# Editing a minibinder against a Hymenobacter STAS/SEC14 domain-containing protein

The target was a STAS/SEC14 domain-containing protein from Hymenobacter, possibly a single domain of it: MLHKPRTMLPYVLLLSWPSLIIGYDTERNWLYTDWRGPQNQDTVQQGCEQMVIFLRAVGSCKILNDNTNVTVPWIEQGSVWVMDYLLPRLQAAGLHYLAWVYGPTHESWRSVNMTLALAKTDMELEAFPDVASACTWLLTKHCPRVTPTHGQRLPSRPLRSPWAPNRLKISF

The starting binder had 65 residues in three helices: MTKEQKEDVIALGALAAVGLINEDNVEEYKQAIVEEHGSDSKAVLAAARELEKKNRKENYGIDVD

The two are predicted to dock like this:
């Protein structure tokens, strides 16, 4: 409650767990992931599954992956898991640009840098010391508008913020 | 349900509950589900509707039917 702010990106809140907040920035059309507190295999793997789900659903090609609030990074096998399991699934969900904001610990910097060095992908992955530089970088990128060759994806267009929720009708 | 179908239920239920999917765009999402899941699409959309109701009740205290 208190506030606040500065940071901050305006976003529509999609997920709020103790270990991870996921939001969608409707003005800039990217998914924002704010990892918080200690991380381990379970919190990272479960959170990354949600990241893939929501990226595909909003139809964006961009993630702002913020580790600023991580207090204990997951180090064991984390870089290999990200490279071998997560990145292909993010790419299939439409990811082209991932801005990765470092956490505060030396281990976080090493882990992120190792993942970036090992990744073999057409996606652009870049690490940043702060959210502002990550945002600036993402703003320079353009999502491709490519007709799917073998299938359809969920709609990929900017979504507008909702208005008063107590007036919303059931959508499905 | 397959894993992919459950994931779509989660996404649709969350996006609709917060109004990112709404009256103006819901038909595009329904069509995408039909294209992706074929004969299973009715079950996916029904599950998404139930999750949307649950999410709205938990997030906003609105009891909708």
């Amino acid at each position: 409650m208190l506030h606040k702010p500065r940071t901050m990106l305006p976003y529509v809140l999609l997920l709020s767990w103790p270990s991870l907040i996921i939001g969608y920035d409707t003005e800039r059309n990217w998914l924002y992931t704010d990892w918080r507190g200690p991380q381990n295999q379970d919190t990272v793997q479960q959170g990354c599954e949600q990241m893939v789900i929501f990226l595909r659903a909003v139809g964006s090609c961009k993630i702002l992956n913020d580790n600023t609030n991580v207090t204990v990074p997951w180090i064991e096998q984390g870089s290999v898991w990200v490279m071998d399991y997560l990145l292909p699934r993010l790419q299939a969900a439409g990811l082209h640009y991932l801005a990765w904001v470092y956490g505060p610990t030396h281990e976080s910097w090493r882990s992120v840098n190792m993942t970036l060095a090992l990744a073999k992908t057409d996606m652009e992955l870049e690490a940043f010391p702060d959210v502002a530089s990550a945002c600036t970088w993402l703003l320079t990128k353009h999502c491709p508008r490519v007709t799917p060759t073998h299938g359809q994806r969920l709609p990929s267009r900017p979504l507008r913020s909702p208005w008063a929720p107590n007036r919303l009708k059931i959508s499905f | 349900m397959t894993k992919e179908q459950k994931e779509d239920v989660i996404a649709l239920g969350a996006l609709a509950a917060v109004g990112l999917i709404n009256e103006d765009n819901v038909e595009e999402y329904k069509q995408a589900i039909v294209e992706e899941h074929g004969s299973d699409s009715k079950a996916v959309l029904a599950a998404a509707r139930e999750l949307e109701k649950k999410n709205r009740k938990e997030n906003y205290g609105i009891d909708v039917d």

The site combined a target helix carrying Ile53, Phe54 and Ala57, strand residues such as Val12 and Tyr24, and a long C-terminal tail ending in Phe172. The binder's first helix lay against the target helix, while its second and third helices met the tail.

All structures and effects on binding were computed with a model, and none was measured. Each variant was made from the best design so far, the incumbent, and compared with it.

## L20Y

Binder Leu20, in the loop after the first helix, packed against target Val12, Tyr24 and Leu159. Under L20Y, the predicted affinity moved sharply downward. The variant could not be placed with confidence. A hydrophobic pocket that suited leucine may have been unable to take a longer, rigid ring with a polar tip.

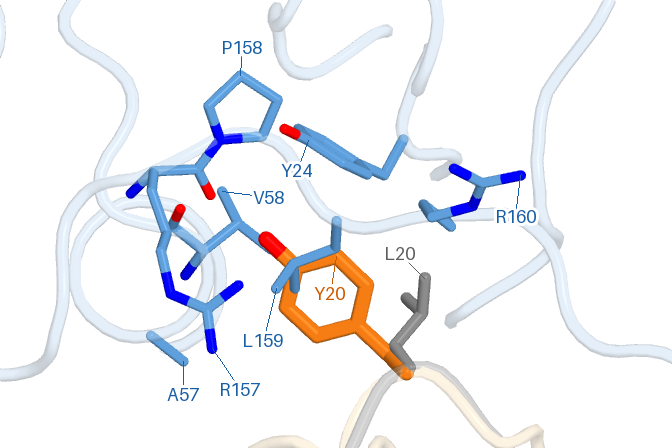
L20Y laid onto the incumbent's pose near target Tyr24 and Leu159, with the old side chain gray, the new one orange and target residues blue. In every panel, a dashed line is a polar contact in that particular model; only those that persist from model to model count as bonds in the text.

## D8Y

Asp8, in the binder's first helix, only grazed target Leu154. Predicted affinity following D8Y turned out much lower. The tyrosine reached target Ile53, Arg56 and Ala57, but the binder shifted and its Ile10 left target Ile53. The ring probably made room for itself by disturbing the existing fit, which the new contacts did not repay.

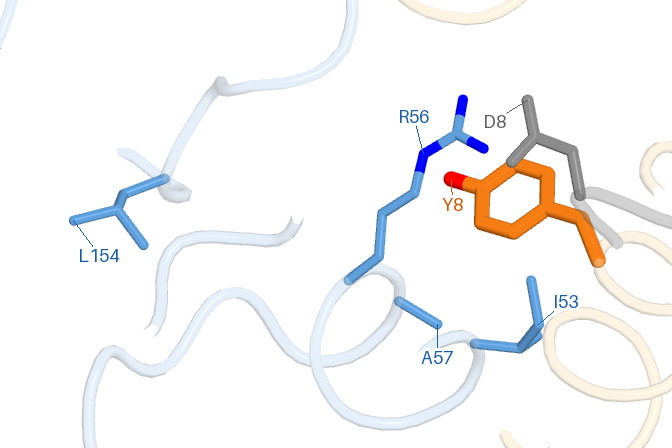
D8Y with target Ile53, Arg56, Ala57 and Leu154.

## A17F

Ala17, late in the binder's first helix, lightly brushed target Leu168. The A17F variant seemed, in the model, to bind far less strongly than the incumbent. No reliable pose emerged, suggesting that there was little room for a large side chain here.

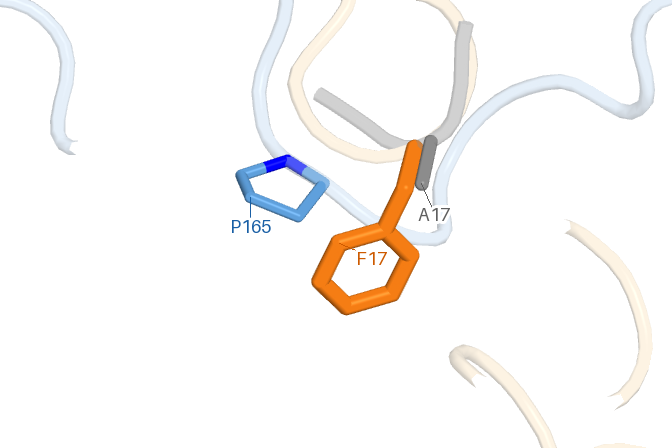
A17F beside target Pro165.

## A16H

The neighbouring binder residue, Ala16, packed against target Phe172. Under A16H, the computed affinity fell. The pose shifted, and the histidine kept no stable contact with the target. A methyl group likely let the terminal phenylalanine sit close to the helix in a way that a larger, polar ring could not.

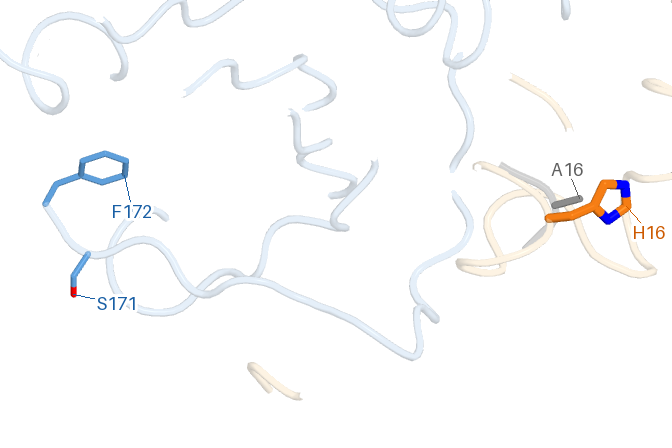
A16H with target Ser171 and Phe172.

## L15I/A16S

In the binder's first helix, Leu15 rested on target Phe54 and Ala57, and Ala16 on target Phe172. Affinity following L15I/A16S was predicted to be much lower. The model found no dependable arrangement. Isoleucine branches nearer the backbone than leucine, and serine brings a hydroxyl to a nonpolar contact; either could have been responsible.

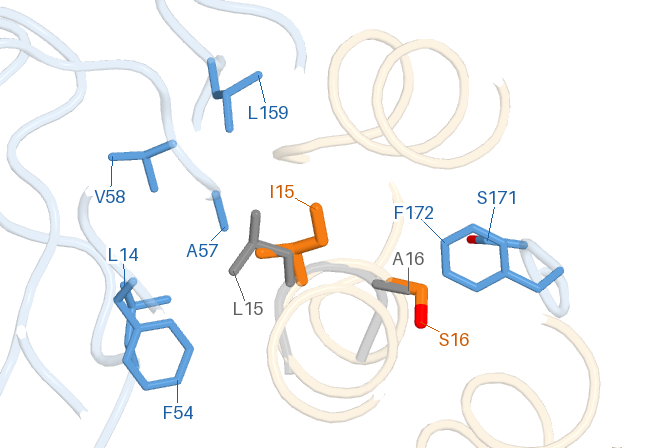
L15I/A16S laid onto the incumbent's pose, near target Phe54, Ala57 and Phe172.

## K30Q/E52D

Lys30, in the binder's second helix, packed on target Phe172, while Glu52, in its third, lay against target Ile170. The K30Q/E52D variant appeared to bind far more weakly in the prediction. It adopted a different pose, with both new residues against target Trp163. Binder Gln30 also touched target Ile170, and binder Asp52 hydrogen-bonded to target Ser161. Both edits shortened a side chain, perhaps removing carbon surface that had held the tail, but their effects could not be separated.

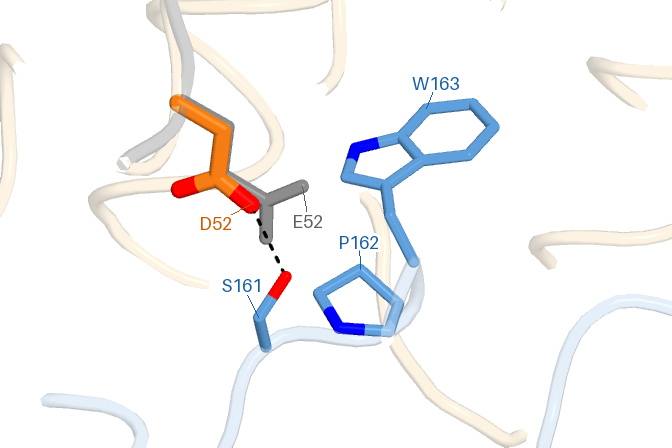
E52D with target Ser161, Pro162 and Trp163, the old binder laid onto the new pose.

## R56N/I62E

Arg56, in the binder's third helix, made glancing contact with target Leu168, and Ile62, in the loop beyond, packed on target Asn166. Under R56N/I62E, the modelled affinity moved downward. The binder docked differently, with Glu62 forming a salt bridge to target Arg157 and Asn56 just reaching that arginine. The new charge pair apparently did not compensate for leaving the original pose.

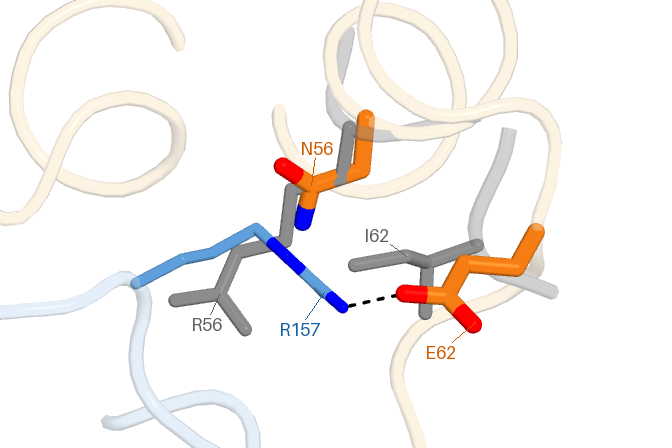
R56N/I62E beside target Arg157, the old binder laid onto the new pose.

## G19A/E52Q

Binder Gly19, just after the first helix, skimmed target Pro162 and Leu168, and binder Glu52 packed on target Ile170. Computed affinity following G19A/E52Q came out far lower. No pose was predicted with confidence. Glycine often permits turns that alanine strains, and glutamine removes a charge near a basic stretch of the tail, so either edit might have mattered.

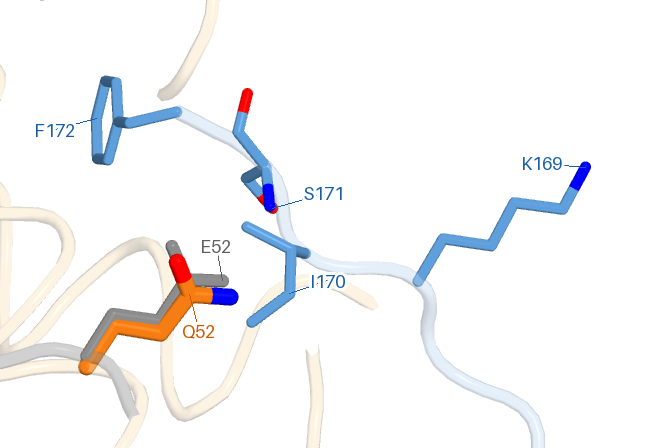
E52Q laid onto the incumbent's pose, beside target Lys169 through Phe172.

## E28R

Glu28, in the binder's second helix, formed a salt bridge with target Arg157. The E28R variant was expected to bind much less strongly than the incumbent. Its placement was uncertain. Reversing the charge plausibly turned attraction into repulsion beside an arginine-rich segment.

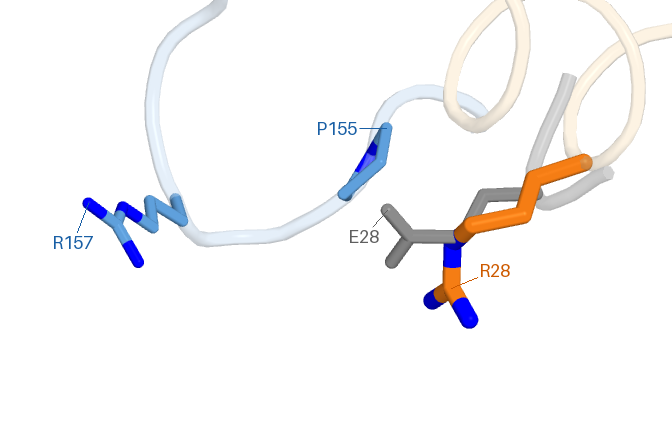
E28R with target Pro155 and Arg157.

## E7L/E28Q

Glu7, in the binder's first helix, packed on target Ile53 and sat near the like charge of target Glu49. Binder Glu28 paired with target Arg157. Under E7L/E28Q, the predicted affinity dropped steeply. Leu7 still touched target Ile53, but Gln28 merely grazed target Arg153. The pose shifted, parting binder Ile10 from target Ile53 and binder Leu20 from target Val12. Losing two acids near the basic tail may have outweighed any relief of repulsion, though neither edit was isolated.

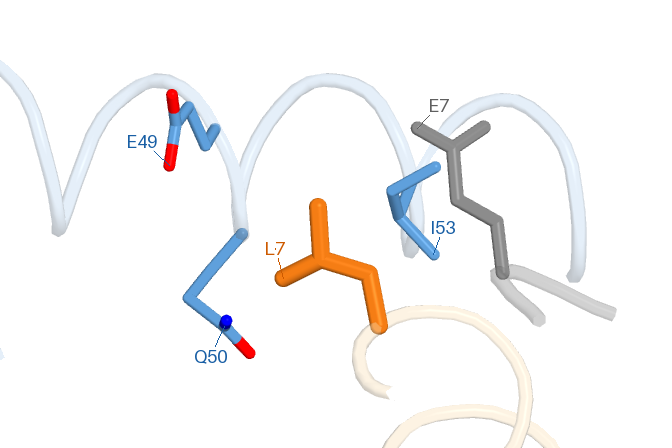
E7L with target Glu49, Gln50 and Ile53.

## E35K/H37Y

In the binder's second helix, Glu35 packed on target Gln152, while His37 had no lasting target contact. Predicted affinity following E35K/H37Y turned out higher, and this variant became the incumbent. Lys35 made no consistent contact, but Tyr37 hydrogen-bonded to target Arg153. That arginine also gained packing from binder Glu4 and a salt bridge from binder Glu7, and binder Asp8 settled against target Leu154. Meanwhile, binder Leu15 lost target Phe54 and binder Leu20 lost target Val12. A firmer hold on this part of the tail may explain the gain, although the tyrosine was never tested alone.

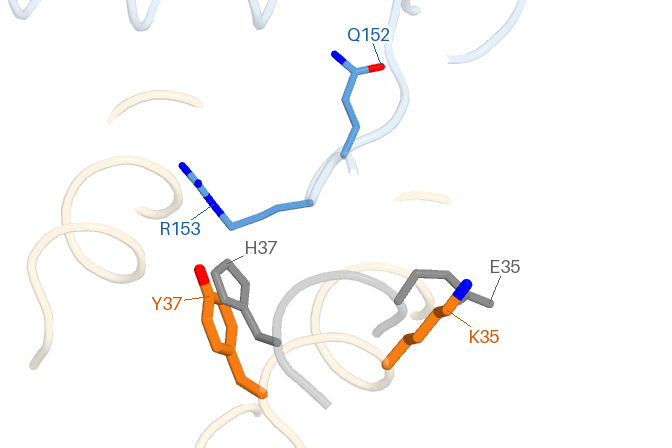
E35K/H37Y with target Gln152 and Arg153.

## V18A

In the new incumbent, Val18 at the end of the first helix packed on target Val12 and made a backbone hydrogen bond to target Trp163. The V18A variant seemed to bind more strongly in the model, so it was carried forward with E35K/H37Y. Ala18 lacked the hydrogen bond but still touched target Val12, and binder Leu20 regained its contact with that valine. The smaller side chain may have allowed a closer fit against the strand.

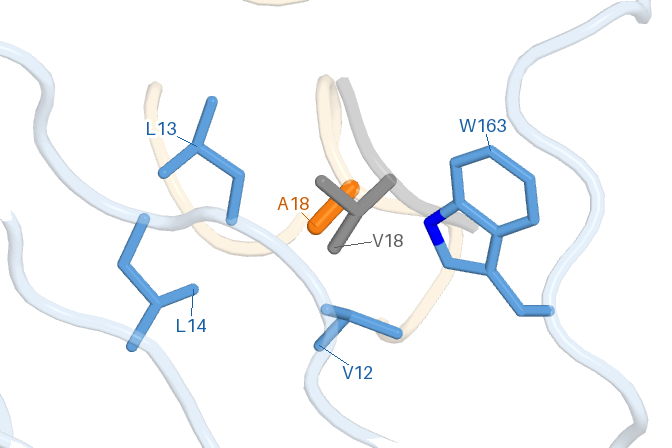
V18A with target Val12, Leu13, Leu14 and Trp163.

## L45F/R56K

In the binder's third helix, Leu45 packed on target Phe172, and Arg56 now hydrogen-bonded to the backbone of target Arg167. Under L45F/R56K, the computed affinity hardly moved, and the incumbent stayed. Phe45 kept the packing. Lys56 kept the hydrogen bond, added another to the backbone of target Lys169 and touched target Ile170. Both replacements seemed to do their predecessors' jobs, with no net benefit from the extra contacts.

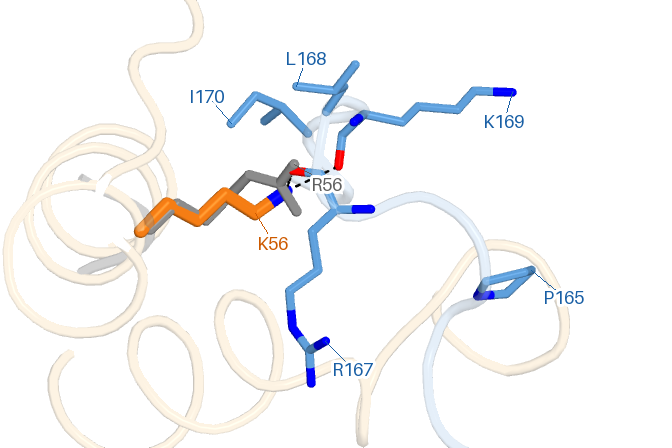
R56K with target Pro165 and Arg167 through Ile170.

## V26I

Val26, in the binder's second helix, lay against target Ser171 and Phe172. Modelled affinity following V26I was essentially unchanged, and valine was retained. Isoleucine touched the same residues, so its extra carbon apparently fitted without adding anything useful.

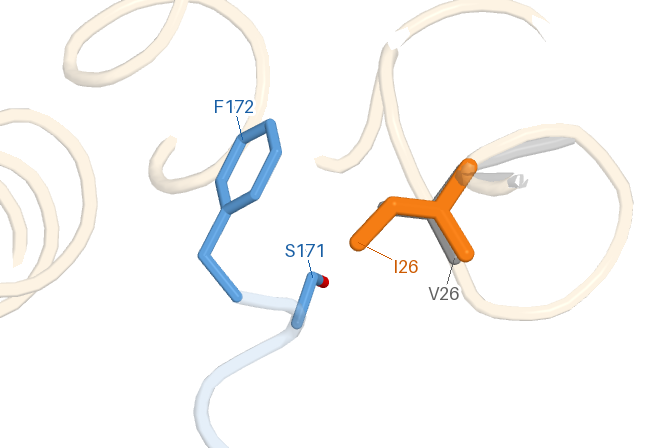
V26I with target Ser171 and Phe172.

## A17L

Binder Ala17 now just reached target Pro165. The A17L variant was predicted to bind far less strongly than the incumbent. Leu17 made a backbone hydrogen bond to target Trp163, but the contacts along the tail changed. Binder Ile21 lost its backbone hydrogen bond to target Ser171, binder Val26 traded that serine for target Ile170, and binder Arg49 left Ile170. As with phenylalanine, bulk here probably disturbed the fit.

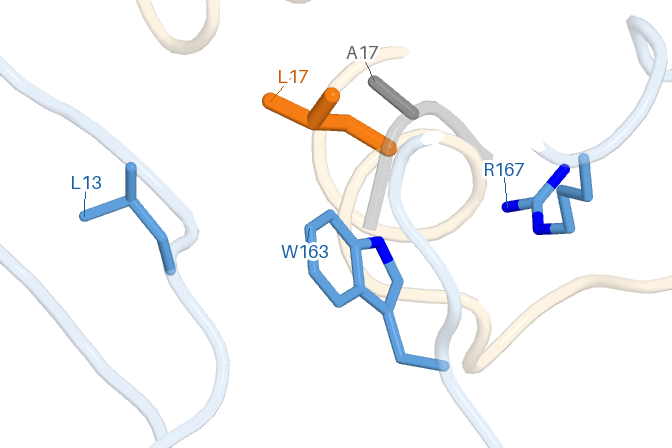
A17L with target Leu13, Trp163 and Arg167.

## Y60N

Tyr60, at the end of the binder's third helix, packed on target Leu13 and hydrogen-bonded to its backbone. Under Y60N, the predicted affinity stayed about level, and the edit was not kept. Asn60 had no persistent contact, while binder Ala16, Ile21 and Val26 gained packing on target Ile170. The same tail contacts were lost as with A17L, so those losses alone could not explain the leucine's outcome.

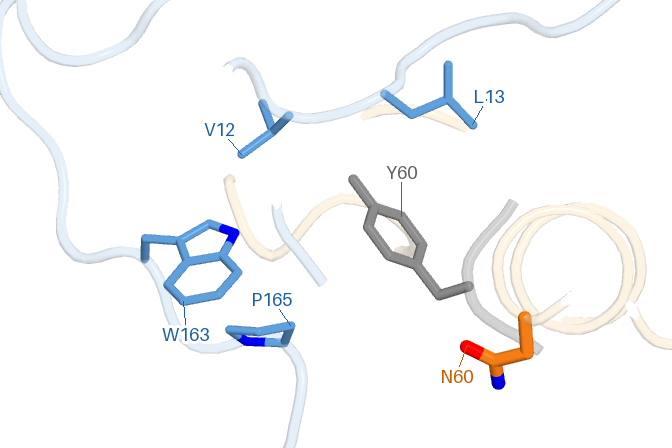
Y60N with target Val12, Leu13, Trp163 and Pro165.

## The final design

The best design carried V18A/E35K/H37Y: MTKEQKEDVIALGALAAAGLINEDNVEEYKQAIVKEYGSDSKAVLAAARELEKKNRKENYGIDVD

Its interface was modelled with confidence, and it was predicted to bind far more strongly than the starting binder.

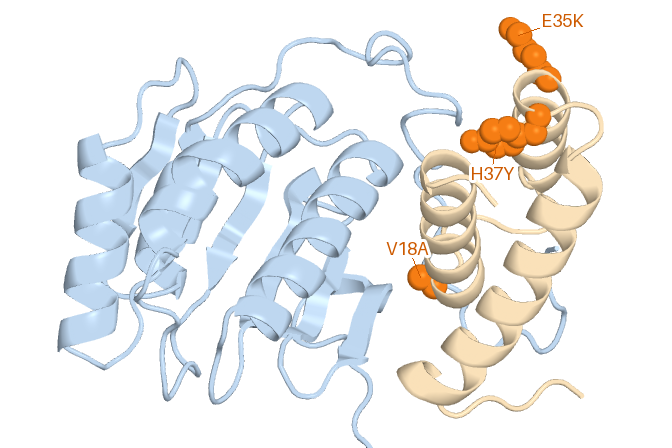
The final complex, with the target pale blue, the binder pale orange and the changed side chains as orange spheres.

## What this target wants from a binder

The predictions favored a compact, nonpolar face on the first helix. Binder Ile10, Ala14 and Leu15 covered target Ile53, Phe54 and Ala57, while binder Ala18 and Leu20 met target Val12. Alanine was preferred at binder positions 16, 17 and 18, and leucine over tyrosine at 20.

They also favored holding the target's tail in two places. Target Phe172 was enclosed by binder residues including Ala16, Ile21, Val26, Tyr29 and Leu45, with binder Arg49 and Glu52 hydrogen-bonding to its backbone. Target Arg153 was met by the acids Glu4, Glu7 and Asp8 and by Tyr37, which arrived together with Lys35. Glutamate also remained the favored residue at binder position 28, although it ended up packing on target Pro155 without its original salt bridge.

The changes to avoid, on these predictions, were added bulk at binder positions 8, 16, 17 and 20, and a positive charge at 28. V26I, Y60N and the paired L45F/R56K were tolerated without gain. New contacts were a poor guide on their own, especially when the binder had to move to make them.